Interface mutations in a nanobody against a Flavobacteriales sensory transduction regulator

The starting design was a 120-residue nanobody whose three CDRs lay across strands and adjoining loops of a sensory transduction regulator from Flavobacteriales. All structures and outcomes described here were computed, and none was measured.

Target sequence: MRNQIFRTVKEWLLDYEFNITLEDEAQRILIIEKESNGIKNMILIISDSILIMEQFLFEIKNPSEKIFLRLLQKNRDIVHGAFALDGTGRRVIFRDTLPTDNMAQNEVMASINSLGILVGEFTTEMLEMSK

Starting nanobody: EVQLVESGGGLVQAGGSLRLSCAASGFNISYFDMDWYRQAPGKQRVVVASISIDGSTGYSNSVKGRFTISRDNAKNTVYLQMNSLKPEDTAVYYCAATLFAADTPIPNYWGQGTQVTVSS

Predicted structure:
């Protein structure tokens, strides 16, 4: 049951020609890349109830209220997913989640495409925040 | 098959140095935060050094200034340079790999460990 969801997601990713750089069915982890689309080390965790998609974007070297405000403001422009911080408060990730019940291929790809667009549009600002 | 294999352990006199290596196979360490843990006899396993995917490092107070963690992603290997060793550093040292997911604070993969013994 859970392995079927994992295999289905894997097949969808392969249909869209993503490179799978880690496949661990026992822990339900996939790592994918397709650098032409802005996808670099995107982590997929597939539980019985949710799919989590995460990609590390950058680390904030000099945290400030201005940087956090800007990230929160930018989140309003992101169609699927959002910026999030890890437990250190310094690593900025893209994160989206989907319920696995009746999950469709186009929903997964919409989340991944949202990151690709974000990376393409926001790269310069991310570089400025990472210095 | 995912593996982490530590090497470089052994017996050394106090004040000496050792360099541990952790070679990964079956996955690419560039996607993982990497840690060295140690476990002294009868004690809990504790983290001593950490290196993130972006190269940022952290150390426990007991080893700060004496140990240096590094990573070579091209060789898929993590290192621990241990200087000014003390008998208290005697332990089994483990390499561990953790995906940087907000909801998974524990390592996904562990090595078998390598023994470090520091004699007085």
């Amino acid at each position: 049951m859970r392995n079927q969801i994992f295999r289905t997601v894997k097949e969808w990713l392969l249909d869209y020609e993503f490179n799978i750089t880690l496949e661990d069915e026992a822990q339900r982890i996939l790592i994918i890349e397709k650098e032409s689309n802005g996808i670099k080390n995107m982590i997929l965790i597939i539980s019985d109830s949710i799919l989590i998609m995460e990609q590390f974007l950058f680390e904030i070297k000099n945290p400030s209220e201005k940087i956090f405000l800007r990230l929160l403001q930018k989140n309003r422009d992101i169609v699927h997913g959002a910026f999030a911080l890890d437990g250190t408060g310094r690593r900025v990730i893209f994160r989206d989640t989907l319920p696995t019940d009746n999950m469709a291929q186009n929903e997964v790809m919409a989340s991944i495409n949202s990151l690709g667009i974000l990376v393409g549009e926001f790269t310069t600002e991310m570089l400025e925040m990472s210095k | 098959e995912v593996q982490l294999v530590e090497s470089g352990g052994g017996l050394v006199q106090a004040g000496g140095s050792l360099r541990l290596s952790c070679a990964a196979s079956g996955f690419n360490i560039s996607y993982f935060d990497m840690d060295w843990y140690r476990q002294a006899p009868g004690k809990q396993r504790v983290v001593v050094a950490s290196i993130s995917i972006d190269g940022s490092t952290g150390y426990s107070n007991s080893v700060k200034g004496r140990f240096t963690i590094s990573r070579d992603n091209a060789k898929n290997t993590v290192y621990l340079q241990m200087n000014s060793l003390k008998p208290e550093d005697t332990a089994v040292y483990y390499c561990a790999a953790t995906l940087f997911a907000a909801d998974t604070p524990i390592p996904n993969y562990w090595g078998q460990g390598t023994q470090v013994t520091v004699s007085s």

Numbering runs sequentially along each chain, and residues belong to the binder unless assigned to the target. In CDR1, F27, Y31 and F32 covered target L22, I31 and N41, while D33 formed a salt bridge with target R91. In CDR2, I53 and D54 met target F56 and E59. In CDR3, L99 and F100 rested on a largely hydrophobic surface around target I43, and N108 and Y109 hydrogen-bonded to target Q27 and D24, respectively. Each mutant was built on, and compared with, the best design so far, termed the incumbent.

For Y31->A in CDR1, predicted binding improved greatly. The tyrosine had touched target I31 and N41. Alanine kept only the latter contact, and neighbouring S30 gained a hydrogen bond to target N41, suggesting that a small side chain let the loop settle more favourably. This mutant became the incumbent.

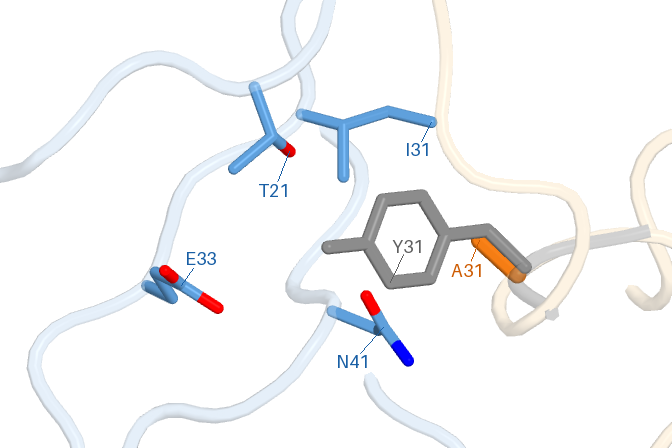
Y31->A near target I31 and N41, with the old side chain gray, the new one orange and target residues blue. Here and below, any dashes link polar atoms that lie close in one sampled model; the text counts only contacts that most of the models share.

Modelling placed Y109->E in CDR3 far below the incumbent. Tyrosine had lain against target L22 and hydrogen-bonded to target D24, whereas glutamate held no lasting contact, perhaps repelled by that aspartate. The binder shifted, and N108 lost its hydrogen bonds to target Q27.

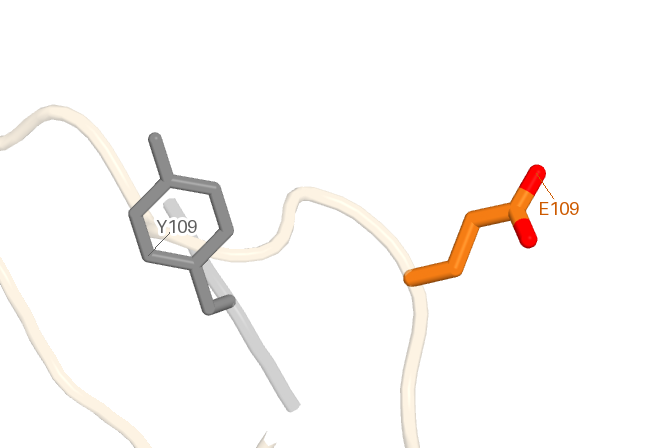
Y109->E, with the old binder overlaid on the new pose and no target residue near enough to draw.

Y109->K appeared highly detrimental to predicted binding. No reliable pose emerged, so its contacts could not be assessed. Since both charges fared poorly, the position probably depended on tyrosine's pairing of ring and hydroxyl.

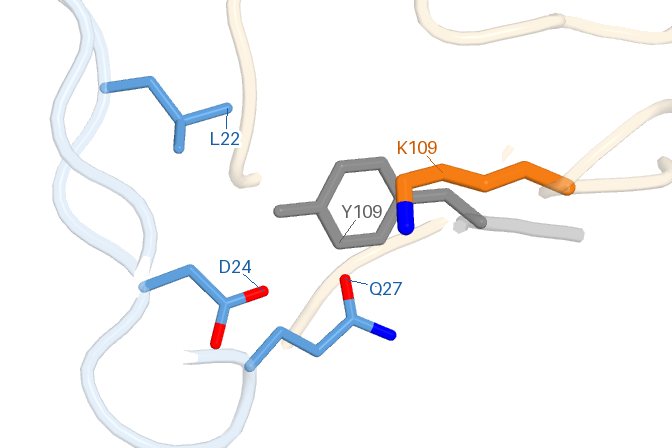
Y109->K with target L22, D24 and Q27.

With F27->Y/S52->L, computed binding worsened sharply. Position 27 in CDR1 still leaned on target L22, and position 52 in CDR2 still only grazed target R91. These contacts did not explain the loss.

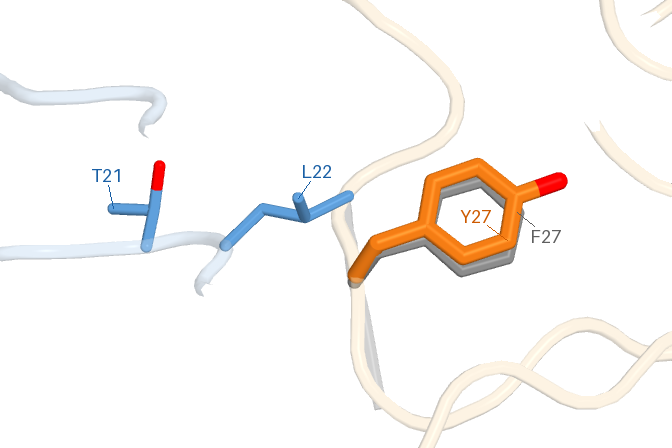
F27->Y beside target T21 and L22.

The prediction put A31->Y/N108->H far beneath the incumbent. The restored tyrosine still touched target N41, but histidine gave up the hydrogen bonds to target Q27 and found no stable partner. The binder moved, S30 lost its bond to target N41, and D54 left target E59. Both mutations plausibly contributed.

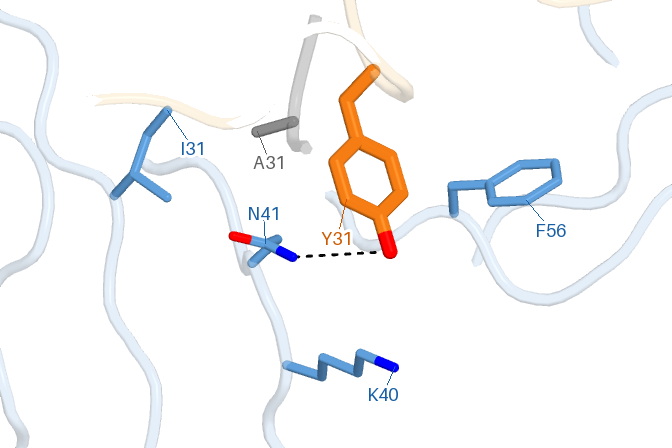
A31->Y among target I31, K40, N41 and F56.

D33->Y/I53->W appeared strongly unfavourable in the model. Tyrosine replaced the CDR1 salt bridge to target R91 with glancing contacts to target D86 and R91. Tryptophan stayed on target F56 and reached the same arginine, with which D54 now paired after leaving target E59. The new salt bridge may have been too little to offset the lost one or the added bulk.

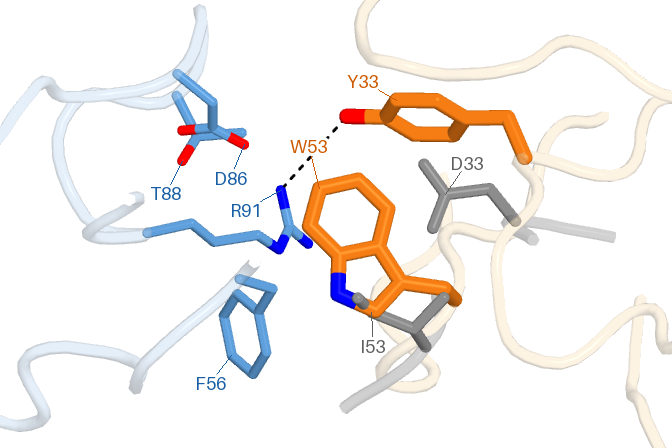
D33->Y/I53->W near target F56, D86 and R91.

For A102->I/P107->L in CDR3, predicted binding improved greatly. Neither original residue had held a stable contact. I102 lay against target E54 and D86 and made a backbone hydrogen bond to the former, while L107 covered target Q27 and I29. The pose shifted, bringing N28 onto target T21, moving L99 from target I29 to I31, and placing D103 near the like-charged target D86. F32 left target L22, and F100 left target F56. The larger aliphatic side chains probably engaged more of the loop, although their contributions were not separated. Both were carried forward.

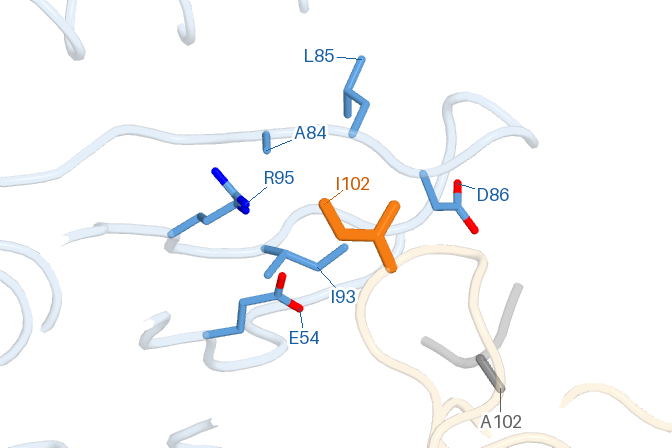
A102->I near target E54, D86 and I93, with the old binder overlaid on the new pose.

Modelling ranked F100->P/D103->N below the new incumbent. F100 by now only brushed target I43, and proline similarly brushed target R91. D103 had touched target D86 and hydrogen-bonded to the backbone of target G87, whereas asparagine merely skimmed target I52, E54 and R95. Packing also rearranged along CDR3, with I106 losing target I29 and I45 as its neighbours gained contacts. Either the lost bond or an altered loop shape could have been responsible.

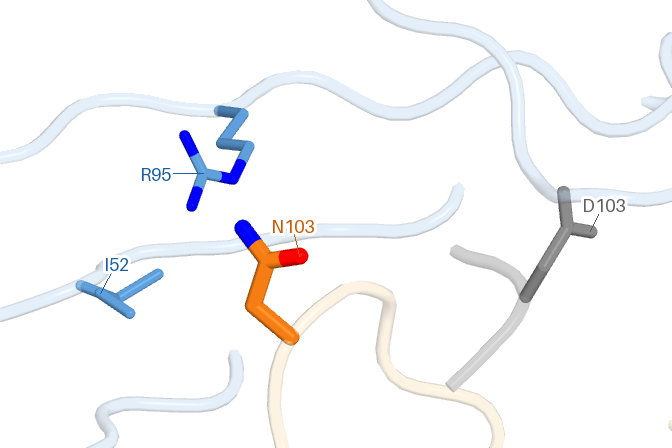
D103->N near target I52 and R95, with the old binder overlaid on the new pose.

S30->R/L107->F appeared very damaging to computed binding. Arginine exchanged the hydrogen bond to target N41 for a salt bridge with target E33. Phenylalanine remained on target Q27 and I29, and I102 gained target I93. An exposed salt bridge may have been a poor replacement for serine's bond, or the ring may have fitted less well than leucine.

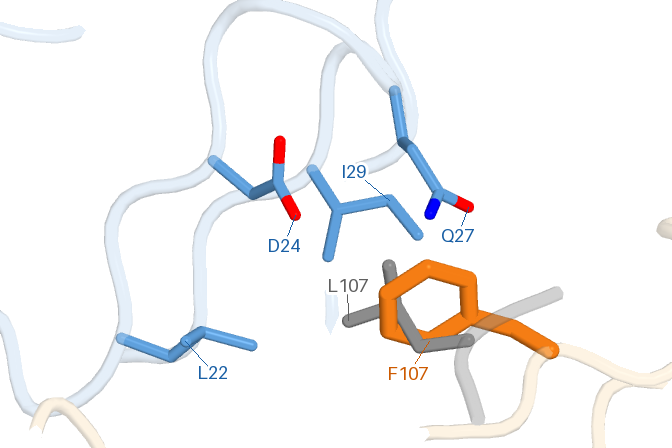
L107->F among target L22, D24, Q27 and I29.

With L99->I/A101->F in CDR3, predicted binding fell steeply. Isoleucine kept target I43 but lost target I31. Where alanine had made only marginal contact, phenylalanine pressed against target I45, I52, E54 and R95. However, I102 lost its backbone hydrogen bond and its packing on target E54 and D86, suggesting that the ring gained surface at its neighbour's expense.

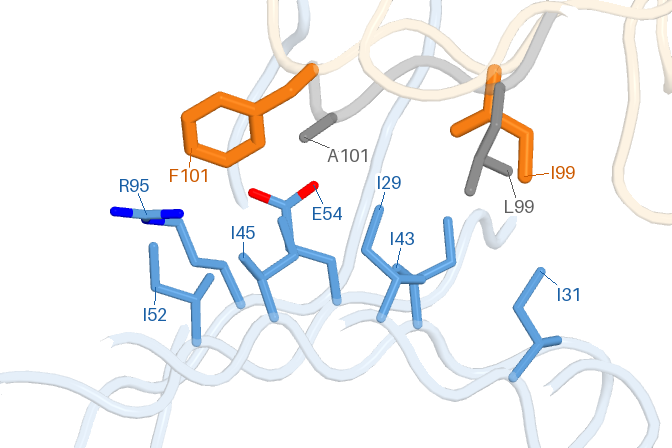
L99->I/A101->F with target I31, I43, I45, I52, E54 and R95.

The calculation placed A101->L/D103->E below the incumbent. Leucine made fuller contact than alanine, reaching target I45, I52 and E54, and I102 added target I93. Glutamate kept the bond to the target G87 backbone but no longer rested on target D86. Extra bulk at position 101 again accompanied a loss, though again alongside another mutation.

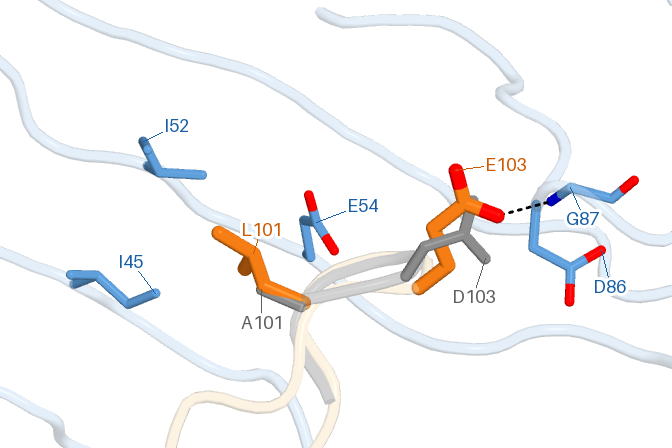
A101->L/D103->E with target I45, I52, E54, D86 and G87.

N28->L in CDR1 appeared inconsequential for predicted binding. Leucine sat on target T21 just as asparagine had, so greater hydrophobicity brought no new partner. The incumbent was retained.

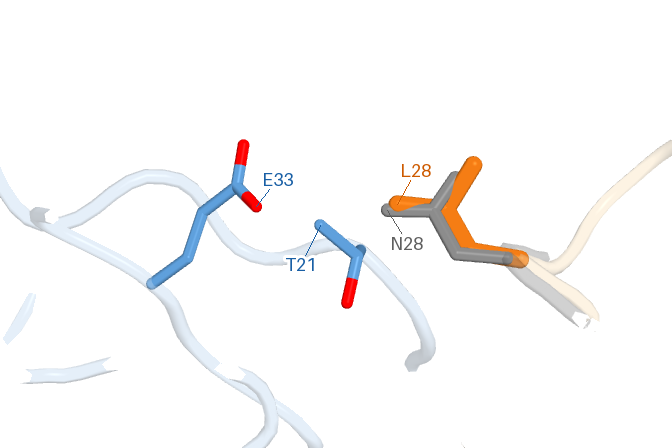
N28->L beside target T21 and E33.

For D54->E in CDR2, computed binding held about steady. Aspartate had touched target F56 and E59. Glutamate left the ring and formed a salt bridge with target R91, but remained near the negative charge of target E59. Gain and loss may have cancelled, and the mutation was not kept.

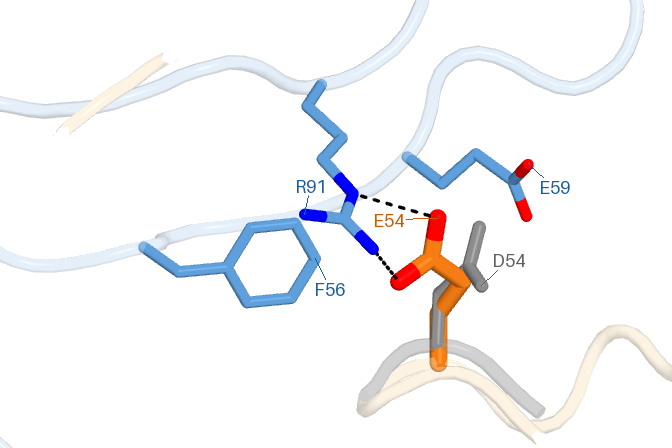
D54->E near target F56, E59 and R91.

Modelling placed F27->T roughly level with the incumbent, which stayed in place. Threonine preserved the contact with target L22 and added a hydrogen bond to the backbone of target T21. F32 and L107 also closed onto target L22, perhaps compensating for the missing ring.

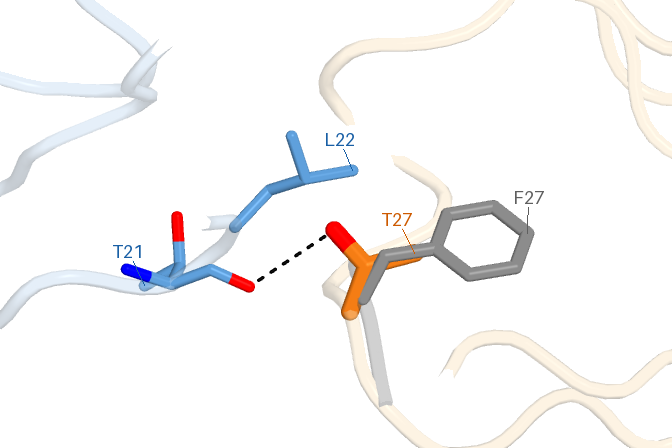
F27->T beside target T21 and L22.

N28->P/D54->V appeared beneficial to predicted binding. Proline kept target T21 and also reached target I31. Valine maintained the packing on target F56 and E59 without setting one acid beside another, and L107 gained target D24. Charge relief, extra packing or a stiffer CDR1 could each have helped, but neither mutation was tested alone. Both were kept.

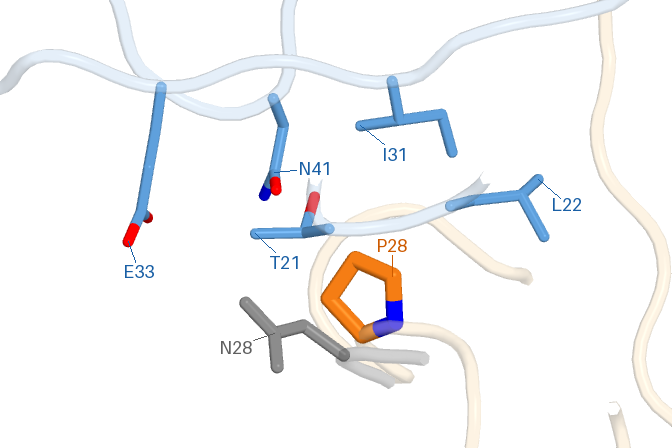
N28->P among target T21, L22, I31, E33 and N41.

The best design overall thus carried N28->P/Y31->A/D54->V/A102->I/P107->L. It was predicted to bind far better than the start, and its interface was modelled with confidence.

Final nanobody: EVQLVESGGGLVQAGGSLRLSCAASGFPISAFDMDWYRQAPGKQRVVVASISIVGSTGYSNSVKGRFTISRDNAKNTVYLQMNSLKPEDTAVYYCAATLFAIDTPILNYWGQGTQVTVSS

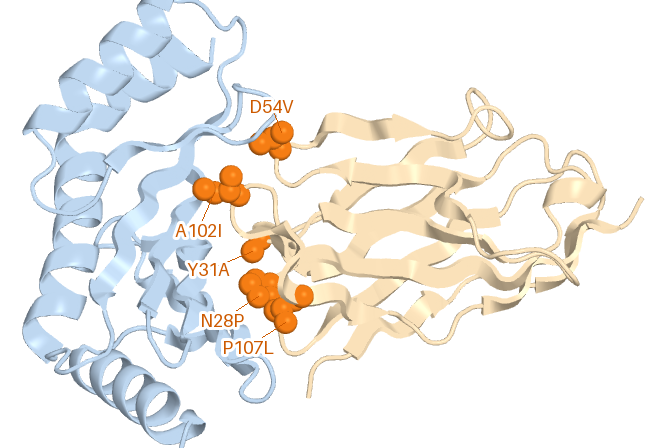
The whole final complex, with the target pale blue, the binder pale orange and side chains that differ from the start as orange spheres.

Against this target, the predictions favoured aliphatic packing across the strands, anchored by hydrogen bonds. In CDR3, that meant L99, I106 and L107 over target I29, I31, I43 and I45, with I102 against target E54, D103 bonded to target G87, and a tyrosine at 109 spanning target L22 and D24. In CDR1, they favoured a small residue at 31 beside a serine bonded to target N41, while position 27 accepted phenylalanine or threonine. Proline at 28 was favoured together with uncharged valine at 54, which joined I53 on target F56. The clearest things to avoid were a charge at 109 and tyrosine at 31. On the weaker evidence of paired mutations, the predictions also disfavoured enlarging A101, introducing aromatic rings at 33, 53 or 107, and giving up the hydrogen bonds of S30 or D103.